The target is bacterial methylglyoxal synthase.

Target sequence: MNIALVAHDNLKHDIIEWALFNKGTLQKHVIYATGTTGRLLQEKGFGVHCLKSGPLGGDQQIGAMIAEGKLDILFFFVDPMAQQPHEPDITALRRICDTYRIPIATNRQTADFIISSPLFEGYIHELPDWSKYQNRKL

Starting binder sequence: MSLYEKAKRASRKLEKAVDEGASVAELKRLKYRLYILLRKFRFDMDTGIYTDPDGNRVTTKKNPKNSDYPYVVEIQ

All structures and outcomes described here are computed predictions, with no binding measurements behind them.

The first step, K28P, replaces a lysine in the binder's second helix that lies against target S116 and hydrogen-bonds to its backbone. The replacement is predicted to be helpful, and the variant becomes the parent sequence, the design on which further replacements are made. Proline only grazes S116, while elsewhere binder D68 no longer sits near the like charge of target E121. Reduced repulsion may contribute in this background, but the contacts do not clearly explain why giving up a hydrogen bond should help.

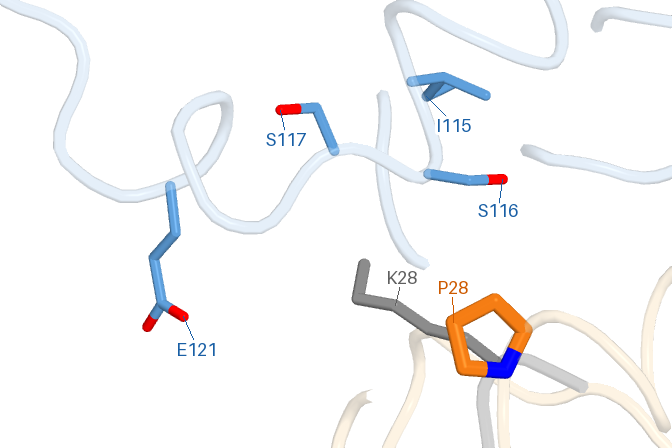
K28P beside target I115, S116, S117 and E121, with the old side chain in gray, the new one in orange and target residues in blue. Only one of the repeated predictions is pictured each time, with dashes for its possible hydrogen bonds; only those that persist from model to model count as bonds in the text.

R39A/F43N changes two binder residues together. R39 forms salt bridges with target D14 and E17 and lies against R108, while F43 rests on target H13 and E17 and makes a backbone hydrogen bond to H13. The pair is predicted to weaken binding greatly and is set aside. The variant cannot be placed reliably on the target. Losing both a charge and an aromatic surface is a plausible cause, though their shares cannot be separated.

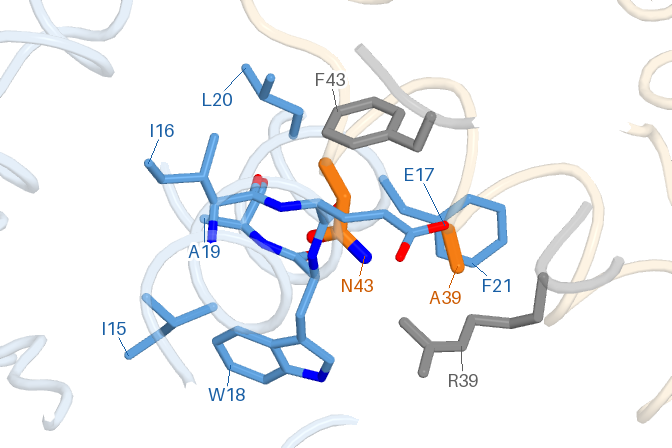
R39A/F43N superimposed on the parent's pose, with target residues I15 to F21.

T60I alters a threonine in the binder's third strand that lightly brushes target L20 and F21. This step is predicted to be harmful, so the parent sequence stays. Isoleucine makes fuller contact with F21, as a larger nonpolar side chain might be expected to, and that contact does not account for the result.

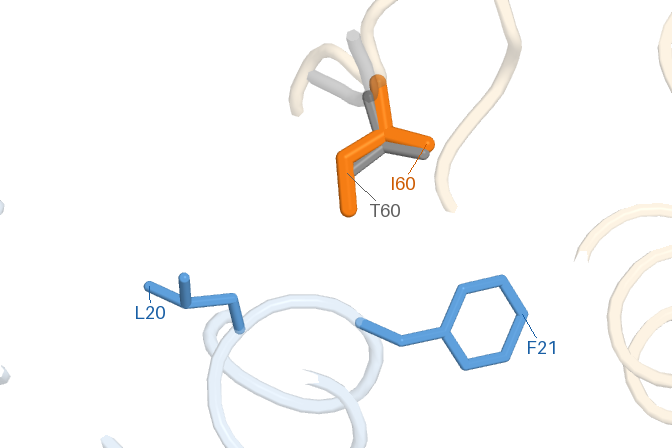
T60I near target L20 and F21.

K62Q/S67P concerns two binder loop residues that both touch target G24, with S67 also hydrogen-bonding to its backbone. Together the replacements are predicted to strengthen binding, and both enter the parent sequence. Q62 and P67 remain against G24, although the hydrogen bond is gone and binder D68 is again near target E121. Proline restricts backbone motion and may hold the loop in a suitable shape, while glutamine removes a positive charge near target K23 and K28. Neither replacement can be credited individually.

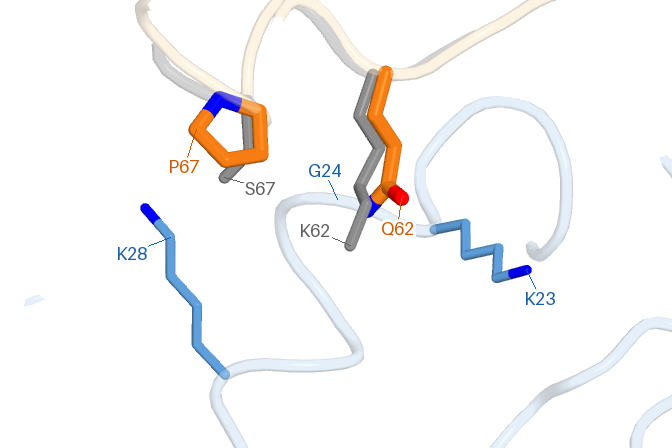
K62Q/S67P with target K23, G24 and K28.

T60I is now made alongside the altered loop, with the threonine still at the fringe of target L20 and F21. Again it is predicted to be harmful and is not retained. I60 settles against F21, but binder Y35 loses contact with target W18, and binder R39 loses its salt bridges to D14 and E17. In this background, the local gain may come at the expense of the second helix's fit.

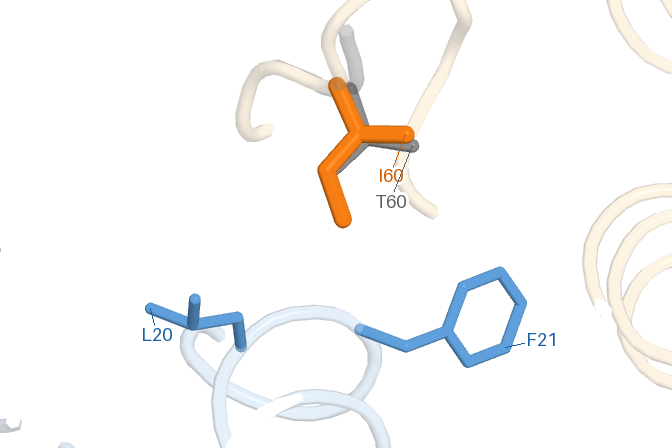
T60I in the parent carrying Q62 and P67, beside target L20 and F21.

N63S shortens a binder loop residue that has no persistent contact with the target. The replacement is predicted to weaken binding sharply, and asparagine is kept. Serine makes no lasting contact either. Elsewhere, binder Y35 leaves target W18 and gains a hydrogen bond to R108, and both salt bridges of binder R39 disappear. Asparagine often stabilizes turns through internal hydrogen bonds, so N63 may support the interface indirectly by shaping the loop.

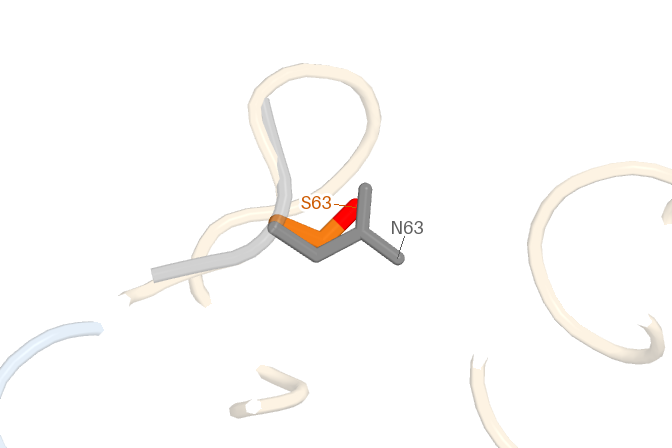
N63S, with no target residue close enough to be drawn.

In the same loop, N66D places a negative charge on another asparagine without a stable target partner. This step is predicted to be harmless but brings no clear gain, leaving the parent sequence unchanged. D66 just reaches target K28, and binder Y50 loses a hydrogen bond to target E17. The opposite charges probably meet too glancingly to add much.

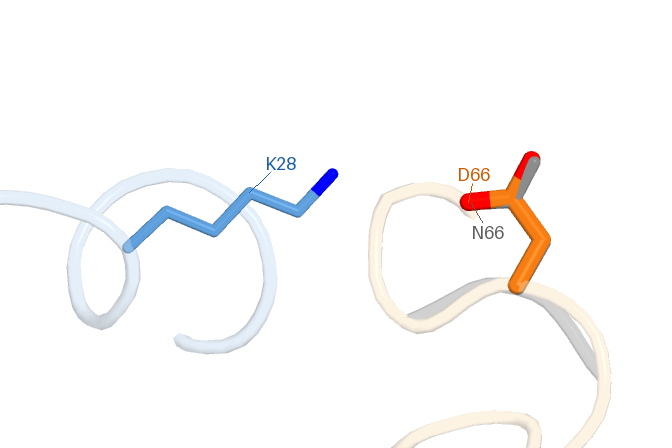
N66D near target K28.

K31D reverses the charge of a lysine in the binder's second helix that lies across target F21 and hydrogen-bonds to N22. It is predicted to be very harmful and is discarded. No dependable bound arrangement emerges for the variant. Lysine offers a long nonpolar stem for the aromatic ring and a hydrogen-bond donor at its tip, and the short, acidic aspartate probably fills neither role.

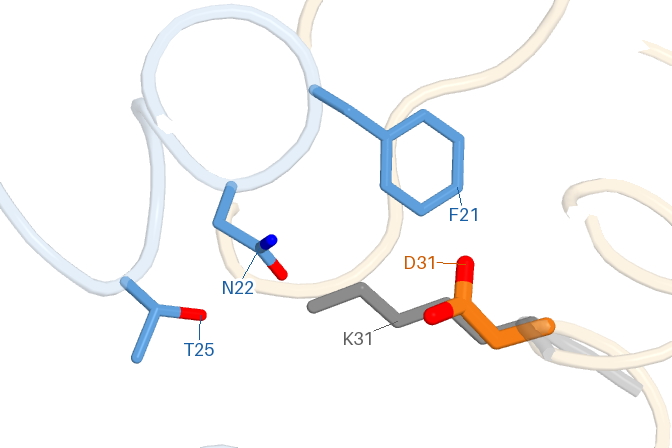
K31D superimposed on the parent's pose, with target F21, N22 and T25.

P70M exchanges a binder loop proline that also sits against target F21. Binding is predicted to weaken greatly, so proline remains. Methionine still meets F21, but binder Y35 separates from target W18, and binder R39 no longer pairs with D14 or E17. The compact, rigid proline may set a spacing between the proteins that a long, flexible side chain does not preserve.

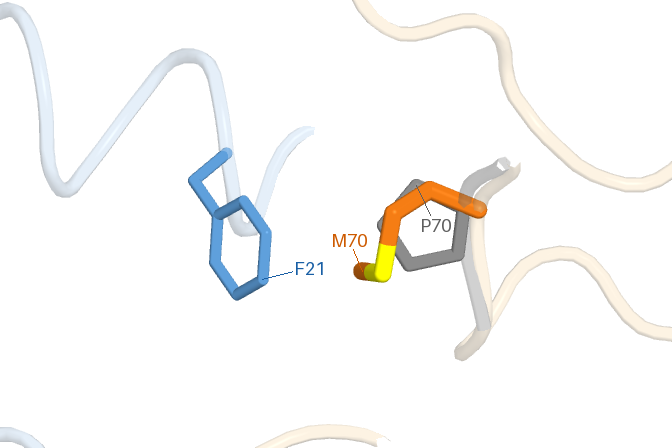
P70M beside target F21.

K31A/Y35N modifies successive turns of the binder's second helix, where K31 contacts target F21 and N22, and Y35 lies against target W18, F21 and R108. The combination is predicted to be strongly harmful and is not carried forward. A31 scarcely reaches F21, whereas N35 still touches it and hydrogen-bonds to R108 and D112. The salt bridges of binder R39 are lost, as is the contact of binder P67 with target G24. The new polar bonds apparently cannot make up for smaller side chains around F21, although either replacement could dominate the loss.

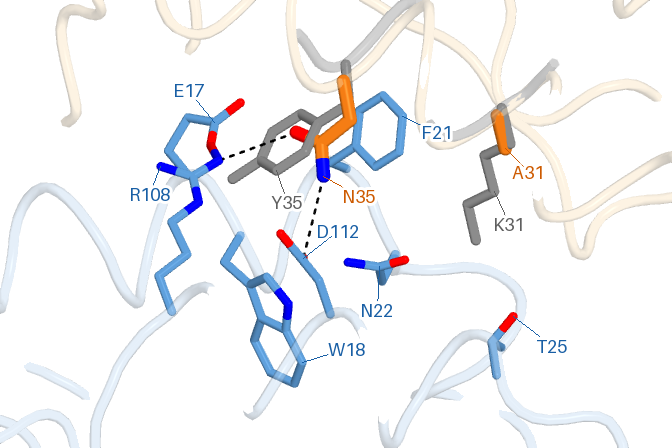
K31A/Y35N among target residues including W18, F21, N22, R108 and D112.

L38I substitutes an isomer for a leucine of the binder's second helix that leans on target F21. The change is predicted to weaken binding, and the parent sequence keeps leucine. I38 maintains the F21 contact, but binder R39 loses both salt bridges and binder Y50 its hydrogen bond to target E17. Isoleucine branches closer to the backbone, which may shift the helix enough to disturb these polar pairs.

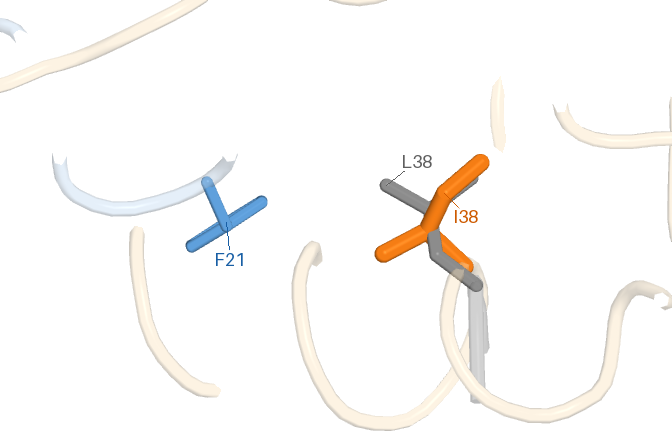
L38I beside target F21.

F43N/Y50D replaces two aromatic residues in the binder's strands. F43 covers target H13, I16 and E17 and bonds to H13 through its backbone, while Y50 both rests on E17 and hydrogen-bonds to it. This step is predicted to be highly harmful and is dropped. N43 retains only marginal contact with H13 and E17, and D50 brings a negative charge close to E17. Binder M45 and Q62 also part from target L40 and G24, respectively. Lost packing and charge repulsion could both contribute.

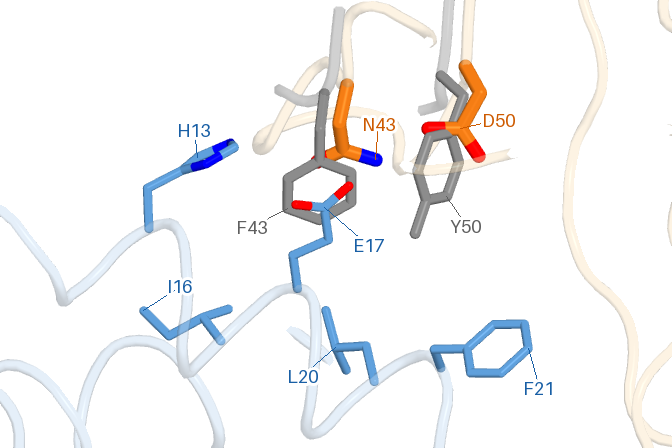
F43N/Y50D with target H13, I16, E17, L20 and F21.

F43K changes the same phenylalanine alone, putting a positive charge where the ring meets target H13, I16 and E17. It is predicted to weaken binding severely, and F43 stays. Of those partners lysine keeps only E17, without forming a salt bridge. Binder M45 loses target L40, binder Y50 no longer rests on E17, and binder R39 loses D14. The site appears to need the broad ring more than a charge complementary to E17.

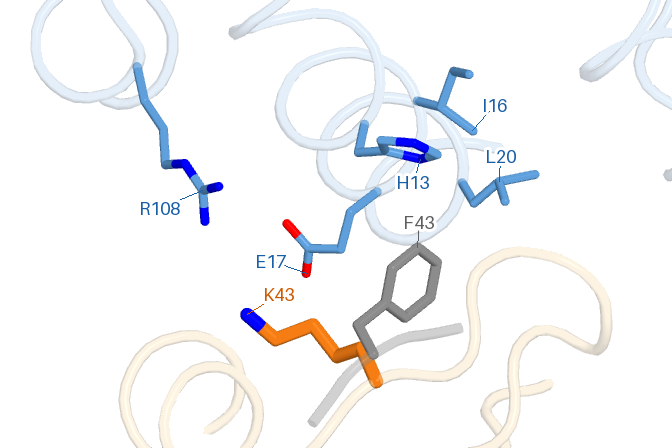
F43K with target H13, I16, E17, L20 and R108.

P28K/T60I restores the binder's original lysine and introduces isoleucine in the third strand. In the parent sequence, P28 only skims target S116, and T60 does likewise at L20 and F21. The pair is predicted to be helpful, and both replacements are carried forward. Binder K28 regains its hydrogen bond to the S116 backbone, and I60 rests against F21. Binder Y35 gains a hydrogen bond to target D112 and binder Q62 reaches K23, while the Y35 contact with W18, the R39 bridge to D14 and the Y50 hydrogen bond to E17 are lost. Since T60I alone is unfavorable in this same parent, lysine makes the difference when I60 is present. Yet proline is preferred in the starting background, so these positions seem to depend on their context in a way the contacts do not fully explain.

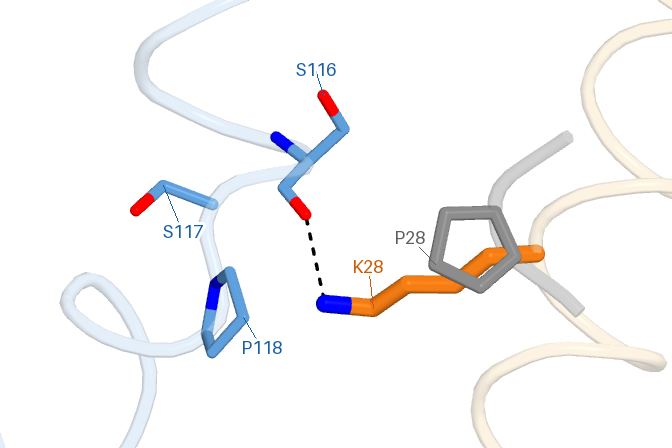
P28K near target S116, S117 and P118.

F43L puts an aliphatic side chain in place of the binder ring that spans target H13, I16 and E17. The replacement is predicted to be very harmful and is not adopted. Leucine contacts only E17, and the backbone hydrogen bond to H13 is absent. As with lysine, binder M45 loses target L40 and binder Y50 comes off E17. Hydrophobicity alone therefore seems insufficient, and the size and flatness of phenylalanine probably help to seat its neighbors.

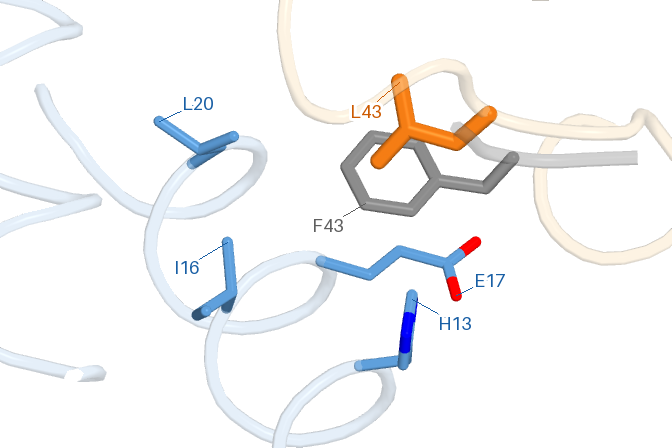
F43L with target H13, I16, E17 and L20.

K13E/F41M alters one residue in the binder's first helix and one in a loop, neither in sustained contact with the target. The step is predicted to be harmless, with essentially no change, and the parent sequence is retained. E13 and M41 also stay clear of the target, which probably explains the tolerance, although binder Y50 recovers its hydrogen bond to target E17.

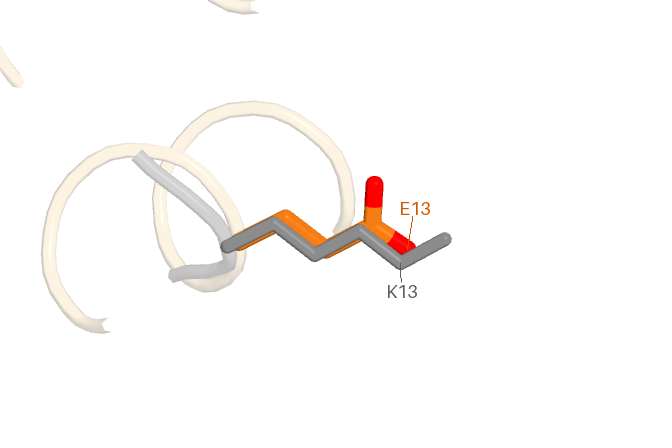
K13E, with no target residue near enough to be shown.

The best design overall is the one produced by P28K/T60I. Because position 28 has returned to lysine, it differs from the start only by T60I/K62Q/S67P. It is predicted to bind far better than the starting design, and its interface is modelled with confidence.

Final binder sequence: MSLYEKAKRASRKLEKAVDEGASVAELKRLKYRLYILLRKFRFDMDTGIYTDPDGNRVTIKQNPKNPDYPYVVEIQ

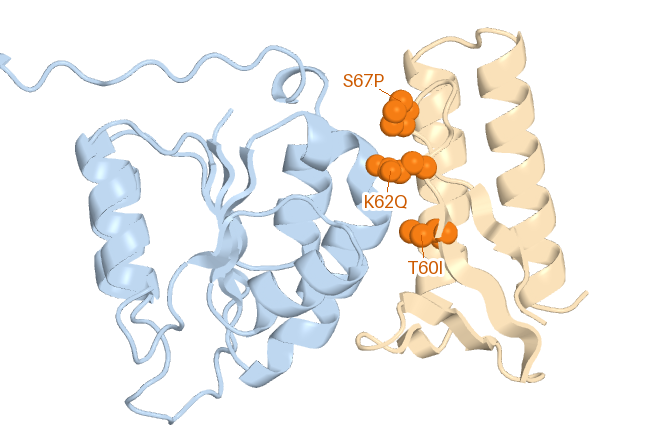
The final complex, with the target in pale blue, the binder in pale orange and the side chains that differ from the start as orange spheres.

The predictions favor a binder that surrounds target F21 with closely fitted nonpolar surface, supplied here by the stem of K31 and by L34, Y35, L38, I60 and P70. Shape appears to matter, since leucine at 38 and proline at 70 are preferred to alternatives that still touch the ring. Polar groups secure the edges of this patch: binder K31 bonds to target N22, Y35 to R108 and D112, and R39 pairs with E17. A second patch, around target H13, I16 and E17, favors phenylalanine at binder position 43, accompanied by M45 reaching target L40 and Y50 lying on E17. Near target G24, the predictions favor the binder's Q62 and P67 as a pair, with N63 preserved despite its lack of direct contact. Isoleucine at 60 is favored only alongside binder K28, which bonds to the backbone of target S116.

The changes to avoid, according to these predictions, are short or acidic residues at binder position 31, nonaromatic residues at 43, and combinations that remove R39, shrink Y35 or place an acid beside target E17. A new contact is best judged together with what it displaces across the rest of the interface.